# Antibody Fv variants against isopropylmalate synthase

The target was isopropylmalate synthase from an unclassified Solibacillus.

Target sequence: MKGLHVMNKLEWFENFQSMDDRALQKFAKKEDLKFSIEEIQQLRLIFQNASLTWLFSGIPAAELKKAESLIGEKRLKKLRKIIGV

Starting Fv, with each chain numbered sequentially: VH: EVQLLESGGGLVQPGGSLRLSCAASGFTISDFVMSWVRQAPGKGLEWVSSIFMGDGHTYYADSVKGRFTISRDNSKNTLYLQMNSLRAEDTAVYYCARHDNYSDDPELSDSVWGQGTTVTVSS VL: QAVLTQPASLSASPGASASLTCTLRSGVSDLKDDVYWYQQKPGSPPQYLLRYKSDSDKQQGSGVPSRFSGSKDASANAGILLISGLQSEDEADYYCMIVLFLSQVFGGGTKLTVL

Here is the predicted structure of the unmutated complex.
């Protein structure tokens, strides 16, 4: 398993919504995901319409494609595994 | 193609236990939110439990919390519902359901339901 | 009081339209996200019809005729399933569902009779 214990999807969703860019960068680095601040800002824009229904229905195809173009397939696959979508 | 097939229903006495199974084909269950939804005779649909894609976090309706456990076996592509301390009000048809997905592929985007398995709790 | 309220029954003539409402109780939240609709005929499991969030964010179930459509009435905090050109096979029970936090909530269902 991954080294990070995931407690509650609602808690994760709320934390990601409230973190500033540097906090989110630091959190990702703990999971061996390196993002620049610019990449964090662009990911935030790509996912700006996220809602709890994304936890049920996954990331929409258009946003998923934009994220892959930004951070590449390898980092996207790891990010999806960490957040559970 | 995409199918969900429930089994394991039956007649059980109050306080008893029963395990339901839902065999999935045509898709990988760990890629979706999977749910149990029940329908008492002559009544509407009631959500029972869900297991989330990926990490497999689970959530329960208050009416079953502490008595029912949802789980899955990814190697068998099968969803389970362990039902303990059964009560008369648990009598229902139990459906296995796959939540929708925001995919462009219609085989992945639709919500999908099994045919149901009947649980009767009666002395 | 139910979280999602649907009228228990509705009747309409063949060829007419039926408008089925699904009202989220005031004080719970504004109905801003997906509303899911299912059809159930006697002795059969529910069948997915569609989801509706907005005119630009919706999805018709595979094989579901275009005469089934979703909408919302924001002033009533309600989702709406419109069935136009009613046919006898549309006689069924209809359920709405929403995701509320990490739970799923179903309405009580509407029995549609086509006479």
């Amino acid at each position: 398993m991954k080294g990070l214990h995931v407690m509650n999807k609602l808690e994760w969703f709320e934390n990601f919504q409230s973190m500033d860019d540097r906090a989110l960068q630091k959190f990702a680095k703990k999971e061996d995901l390196k993002f620049s601040i610019e990449e964090i800002q662009q990911l935030r824009l790509i996912f700006q319409n996220a809602s709890l229904t994304w936890l049920f229905s996954g990331i929409p195809a258009a946003e998923l494609k934009k994220a892959e173009s930004l951070i590449g397939e390898k980092r996207l696959k790891k990010l999806r595994k960490i957040i559970g979508v | 193609e995409v199918q969900l097939l429930e089994s394991g229903g039956g007649l059980v006495q109050p306080g008893g236990s029963l395990r339901l199974s839902c065999a999935a084909s045509g898709f990988t269950i760990s890629d979706f939110v999977m749910s149990w939804v029940r329908q008492a005779p002559g009544k509407g649909l009631e959500w029972v439990s869900s297991i989330f894609m990926g990490d497999g976090h689970t959530y329960y309706a208050d009416s079953v919390k502490g008595r029912f456990t949802i789980s899955r076996d990814n190697s068998k592509n099968t969803l389970y519902l362990q039902m303990n301390s059964l009560r008369a009000e648990d009598t229902a048809v139990y459906y296995c359901a796959r939540h929708d997905n925001y995919s462009d592929d219609p085989e992945l985007s639709d919500s999908v339901w099994g045919q149901g398995t009947t649980v009767t709790v009666s002395s | 009081q139910a979280v999602l309220t649907q009228p228990a029954s509705l009747s309409a003539s063949p060829g007419a339209s039926a408008s089925l409402t699904c009202t989220l109780r005031s004080g719970v939240s504004d109905l801003k996200d997906d509303v899911y609709w299912y059809q159930q005929k006697p002795g059969s499991p529910p069948q997915y019809l569609l989801r509706y969030k907005s005119d630009s964010d919706k999805q018709q179930g595979s094989g579901v005729p275009s005469r089934f459509s979703g909408s919302k009435d924001a002033s009533a905090n309600a989702g709406i399933l419109l069935i136009s050109g009613l046919q006898s096979e549309d006689e069924a029970d209809y359920y709405c569902m929403i995701v509320l936090f990490l739970s799923q909530v179903f309405g009580g269902g509407t029995k549609l009779t086509v006479l």

All structures and effects on binding described here came from computation, and none was measured.

## Heavy-chain loops at target Phe56 and Ser57

In round 1, heavy-chain D100S ranked about level with the starting design and was not kept. Asp100, in CDR-H3, had hydrogen-bonded to target Ser57, and the serine bonded to the same residue through its backbone. Elsewhere, light-chain Val99 gained contact with target Thr53, while light-chain Asp33 lost its hydrogen bond to that threonine. The carboxylate at position 100 thus appeared dispensable.

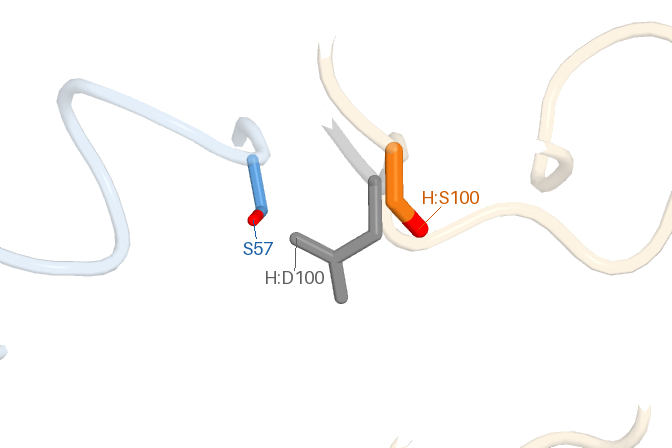
Heavy-chain D100S beside target Ser57, with the old side chain in gray, the new one in orange and target residues in blue. Here and below, any dashes link polar atoms that lie close in one sampled model; the text goes by what most predictions agree on, which may be fewer bonds.

Round 2 tested heavy-chain F52H, which was expected to leave affinity much the same and was set aside. Phe52, in CDR-H2, had rested against target Lys9, Leu55 and Phe56, whereas the smaller, more polar histidine only grazed target Leu55, Gly84 and Val85. New contacts from heavy-chain Ser50 to target Phe56 and from heavy-chain Tyr59 to target Lys9 may have made up the difference.

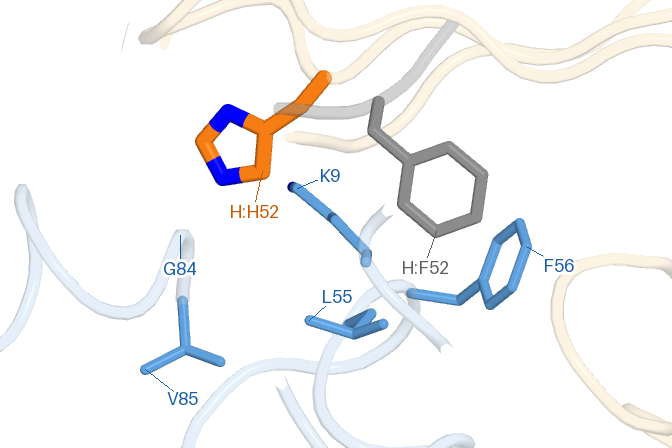
Heavy-chain F52H with target Lys9, Leu55, Phe56, Gly84 and Val85.

Heavy-chain H99F, in round 3, ranked far worse than the starting design. His99, in CDR-H3, had lain against target Phe56, but the variant could not be placed reliably on the target. Phenylalanine keeps an aromatic ring while adding bulk and removing the ring nitrogens, which suggested that aromatic character alone was not enough here.

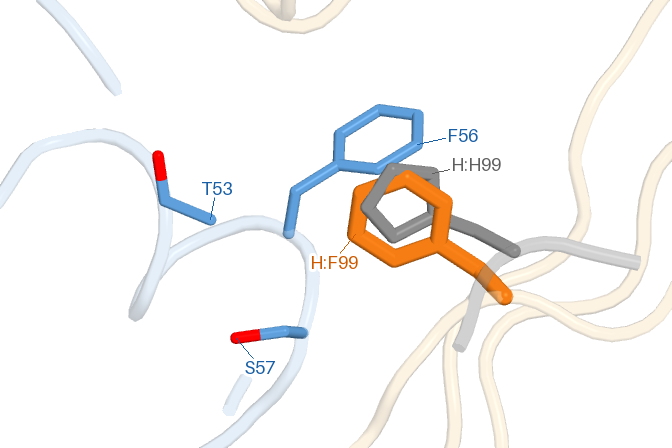
Heavy-chain H99F near target Thr53, Phe56 and Ser57.

## The light-chain loops and CDR-H3

In round 4, light-chain V99M was expected to reduce affinity sharply. Val99, in CDR-L3, had met target Phe56 with a compact, branched side chain. No dependable binding arrangement emerged with methionine, whose longer, more flexible chain may have fitted poorly beside the target's ring.

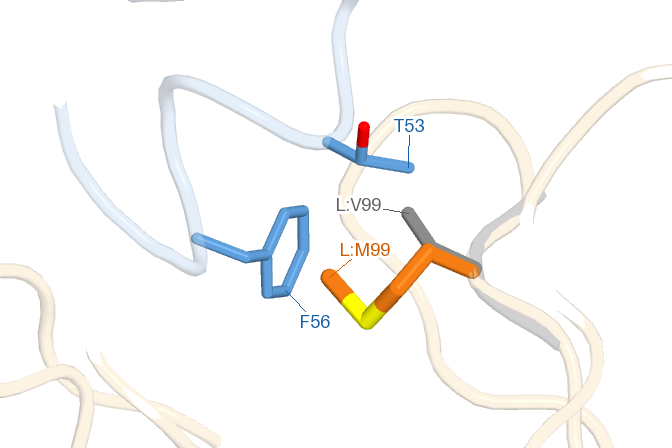
Light-chain V99M, superimposed on the earlier design's pose, with target Thr53 and Phe56.

Round 5 introduced heavy-chain H99V, and the design ranked far worse. The histidine's contact with target Phe56 gave way to a complex too uncertain to interpret. Since a smaller hydrophobic residue had now failed along with a larger one, excess bulk seemed unlikely to be the whole explanation.

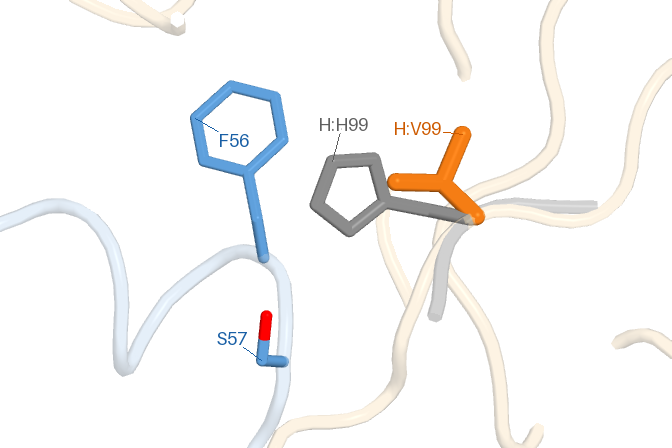
Heavy-chain H99V, overlaid on the earlier design's pose, with target Phe56 and Ser57.

Light-chain V99L left the ranking essentially unchanged in round 6, so the starting Fv remained the best design so far. Leucine preserved the valine's contact with target Phe56 and also reached target Thr53, although light-chain Asp33 lost its hydrogen bond to that threonine. Set beside methionine, this suggested that the site could take a somewhat larger hydrophobic side chain if it was branched.

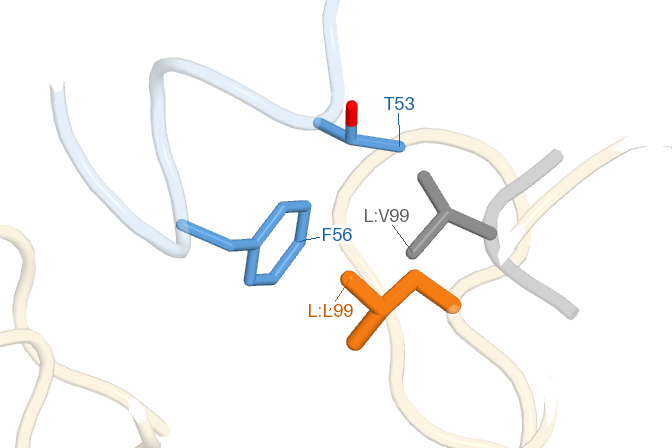
Light-chain V99L beside target Thr53 and Phe56.

For light-chain D33S, in round 7, a large reduction in affinity was expected. Asp33, in CDR-L1, had hydrogen-bonded to target Ser51 and Thr53 and lain against the latter. The serine variant had no trustworthy placement. A carboxylate is a good acceptor for hydroxyl groups, and the shorter, neutral serine probably could not fill that role.

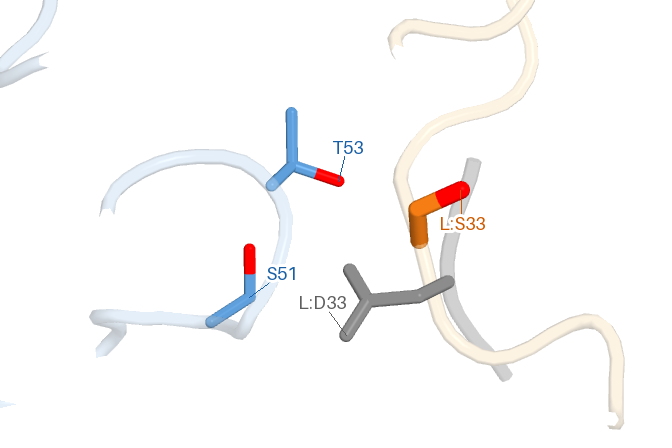
Light-chain D33S with target Ser51 and Thr53.

Round 8 brought light-chain F101D, which ranked better and became the best design so far. Phe101, in CDR-L3, had made only glancing contact with target Leu52 and Phe56, while the aspartate settled against target Leu10. No new hydrogen bond or salt bridge appeared. The benefit may have come from that packing, or from exchanging a poorly buried hydrophobic ring for a small group comfortable in water.

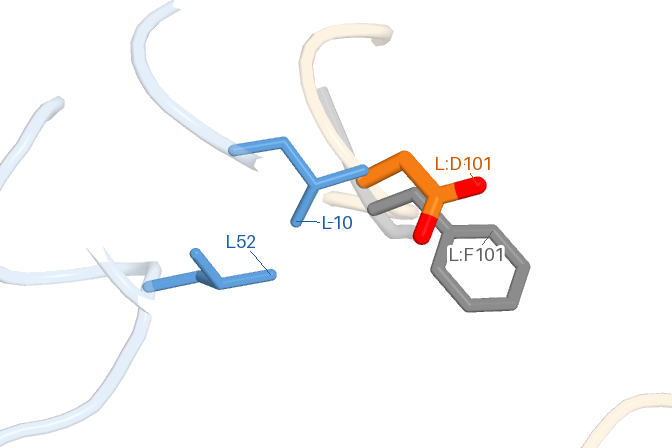
Light-chain F101D near target Leu10 and Leu52.

Added to this design in round 9, heavy-chain H99L ranked far worse. Where histidine had contacted target Phe56, leucine gave no reliable model of the complex. Leucine is close to histidine in size, so the three replacements together pointed to a need for the flat, polar imidazole ring.

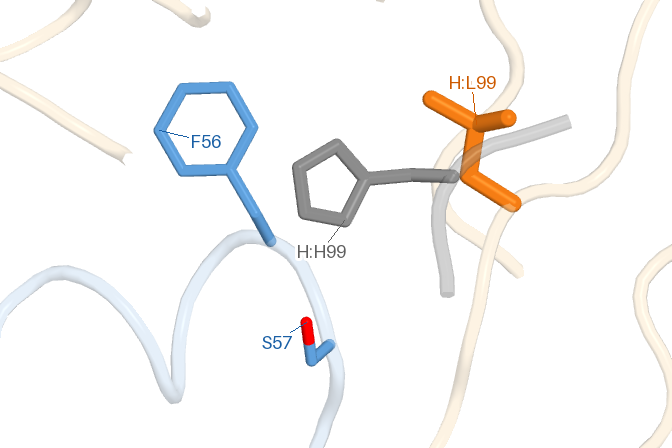
Heavy-chain H99L beside target Phe56 and Ser57.

In round 10, heavy-chain D100Y was expected to enhance affinity and was carried forward with light-chain F101D. The aspartate's hydrogen bond to target Ser57 was replaced by one from the tyrosine's backbone, and neighbouring heavy-chain Asn101 gained a bond to the backbone of Ser57. Serine at position 100 had also made a backbone bond without benefit, so the Asn101 contact was the likelier source of the gain. The tyrosine may have acted by shaping the loop.

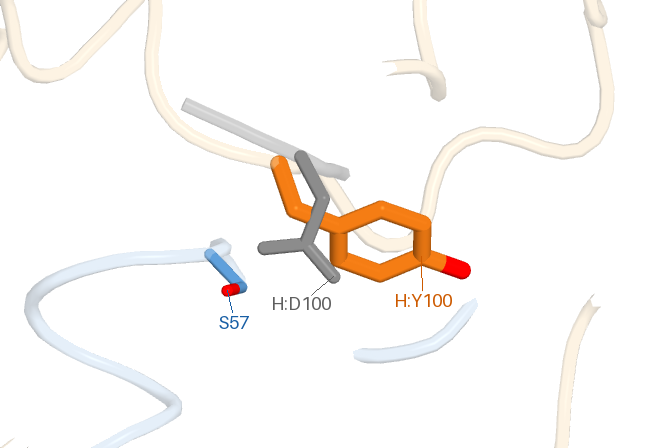
Heavy-chain D100Y with target Ser57.

Light-chain V99E, the substitution in round 11, ranked far worse than the best design so far. Valine had offered target Phe56 a nonpolar surface, and with glutamate the Fv's position on the target became uncertain. Burying a charge against a phenyl ring is generally costly, a plausible reason for failure at a site that had accepted leucine.

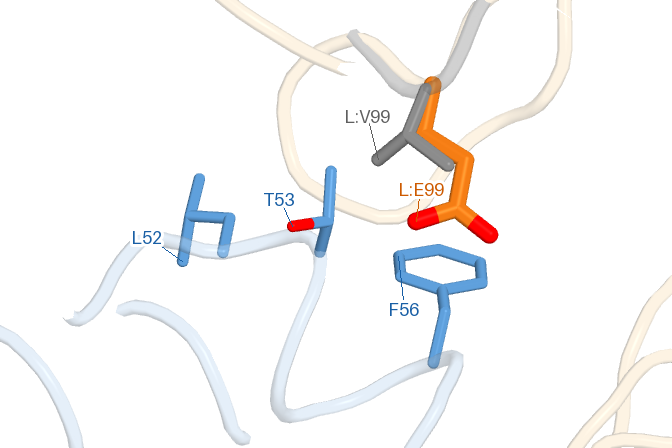
Light-chain V99E, placed on the earlier design's pose, with target Leu52, Thr53 and Phe56.

## CDR-H2 and the end of CDR-L3

In round 12, heavy-chain F52N ranked about the same and was not adopted. Asparagine gave up the ring's contacts with target Lys9, Leu55 and Phe56, instead touching target Gly84 and hydrogen-bonding to its backbone. Heavy-chain Ser50 and Tyr59 picked up contact with Phe56, though hydrogen bonds from heavy-chain Tyr59 and Tyr100 were lost. As with histidine, neighbours seemed to compensate for the missing phenyl ring.

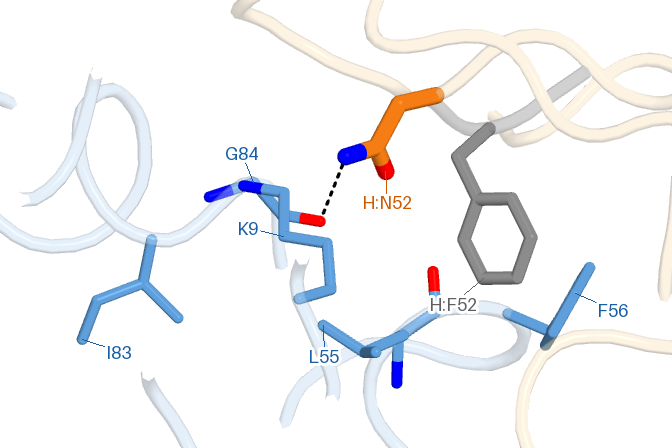
Heavy-chain F52N among target Lys9, Leu55, Phe56, Ile83 and Gly84.

Little change in affinity was expected from light-chain Q104M in round 13, and the glutamine stayed. This CDR-L3 residue had only brushed target Phe56, whereas methionine made fuller contact with it. Heavy-chain Tyr59 meanwhile lost contact with target Asn8. Extra hydrophobic surface against Phe56 apparently did not guarantee a better design.

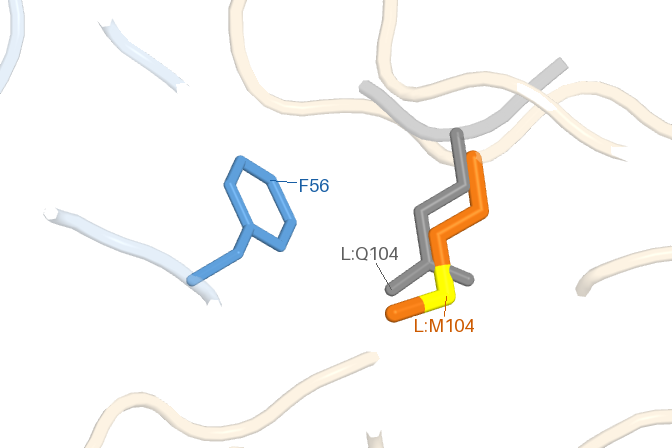
Light-chain Q104M beside target Phe56.

Round 14 tested heavy-chain M53N, which ranked worse. In the best design so far, Met53 of CDR-H2 lay against target Gly58, Gly84 and Val85. Asparagine traded this packing for a hydrogen bond to target Lys9, while heavy-chain Tyr59 lost its bond to the Lys9 backbone and heavy-chain Tyr102 its bond to target Thr53. The long, nonpolar methionine probably suited these target loops better than a short amide.

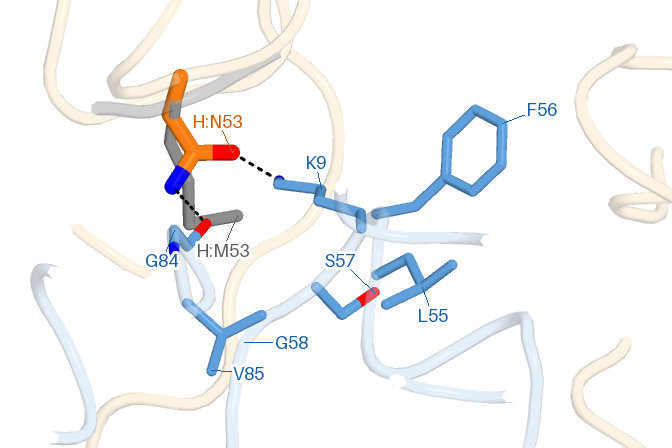
Heavy-chain M53N with target residues including Lys9, Gly58, Gly84 and Val85.

Heavy-chain H57D, in round 15, was expected to enhance affinity and joined the two retained substitutions. His57, in CDR-H2, had simply leaned on target Lys9. Aspartate kept that contact and added a salt bridge to the lysine's positive amino group. The charge pairing appeared to outweigh losses at heavy-chain Tyr59, which no longer packed against target Asn8 or bonded to the Lys9 backbone.

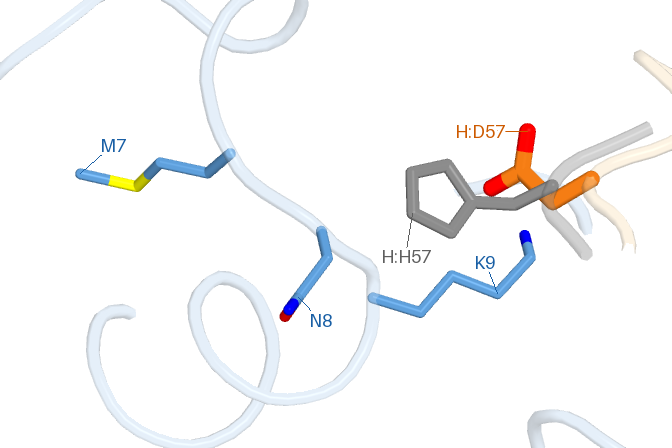
Heavy-chain H57D near target Met7, Asn8 and Lys9.

## Around target Thr53 and Lys9

In round 16, light-chain D34Q ranked worse than the new best design so far. Both side chains at this CDR-L1 position contacted target Thr53, and the differences lay elsewhere. Heavy-chain Asn101 kept to target Ser57 by packing but lost its hydrogen bond, heavy-chain Tyr102 lost its bond to Thr53, and heavy-chain Met53 shifted from target Val85 to Phe56. The longer, neutral glutamine may have altered how the heavy-chain loops sat.

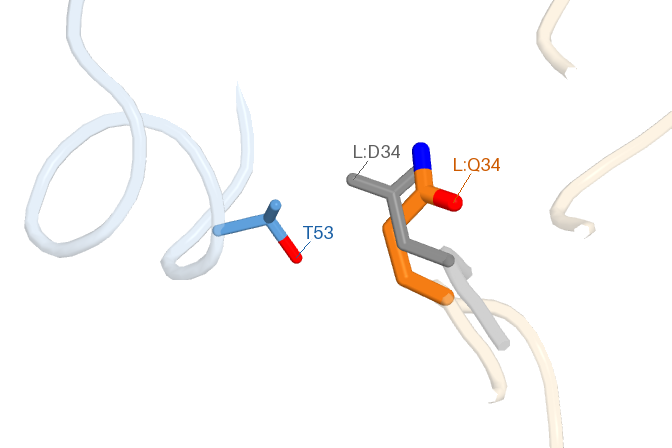
Light-chain D34Q beside target Thr53.

Round 17 made the heavy-chain substitution Y59K, which was expected to reduce affinity. Tyr59, in CDR-H2, by then only skimmed target Asn8 and Lys9, and the lysine formed no lasting contact with the target. Light-chain Asp34 also lost contact with target Thr53. The small direct loss explained little, but a positive charge near Lys9 could have repelled it or competed for heavy-chain Asp57.

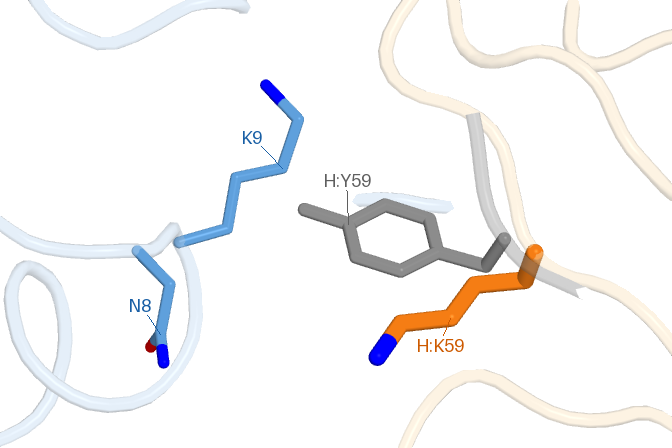
Heavy-chain Y59K with target Asn8 and Lys9.

With light-chain D34P, in round 18, the design ranked far worse. Proline still contacted target Thr53, as aspartate had, but heavy-chain His99 and Asn101 both lost their hydrogen bonds to target Ser57, despite new packing around that serine. Proline restricts the backbone and lacks an amide hydrogen, so it may have distorted CDR-L1 and, indirectly, CDR-H3. Both replacements of Asp34 also removed a negative charge, whose role was not isolated.

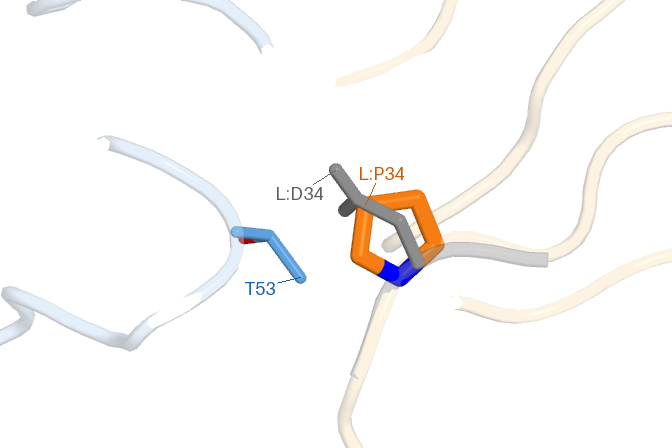
Light-chain D34P next to target Thr53.

## The interface as a whole

The best design overall came from round 15 and combined heavy-chain H57D+D100Y with light-chain F101D. It ranked far better than the start, and its interface was predicted with moderate confidence.

Final Fv: VH: EVQLLESGGGLVQPGGSLRLSCAASGFTISDFVMSWVRQAPGKGLEWVSSIFMGDGDTYYADSVKGRFTISRDNSKNTLYLQMNSLRAEDTAVYYCARHYNYSDDPELSDSVWGQGTTVTVSS VL: QAVLTQPASLSASPGASASLTCTLRSGVSDLKDDVYWYQQKPGSPPQYLLRYKSDSDKQQGSGVPSRFSGSKDASANAGILLISGLQSEDEADYYCMIVLDLSQVFGGGTKLTVL

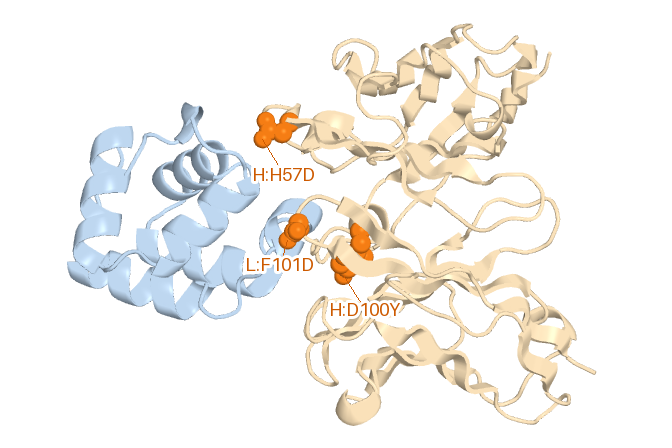
The whole final complex, with the target in pale blue, the Fv in pale orange and the side chains that differ from the start as orange spheres.

The predictions favored a binder built around the helical stretch from target Thr53 to Ser57. Target Phe56 was surrounded by heavy-chain Val33, Phe52 and His99 and light-chain Val99. Heavy-chain position 99 called for histidine, which in the final design also hydrogen-bonded to target Ser57, and light-chain position 99 for a branched hydrophobic residue, valine or leucine. Near target Ser51 and Thr53, aspartate was preferred at light-chain positions 33 and 34. Heavy-chain Tyr100, Asn101 and Tyr102 held target Ser57 through hydrogen bonds involving backbone atoms, although the last two were never varied.

Farther out, the predictions favored aspartate at heavy-chain position 57 opposite target Lys9, aspartate over phenylalanine at light-chain position 101 beside target Leu10, and methionine at heavy-chain position 53 against target Val85. Heavy-chain position 52 and light-chain position 104 tolerated the changes tried. The models argued against hydrophobic replacements for heavy-chain His99, methionine or glutamate at light-chain position 99, serine at light-chain position 33, glutamine or proline at light-chain position 34, and a lysine facing target Lys9.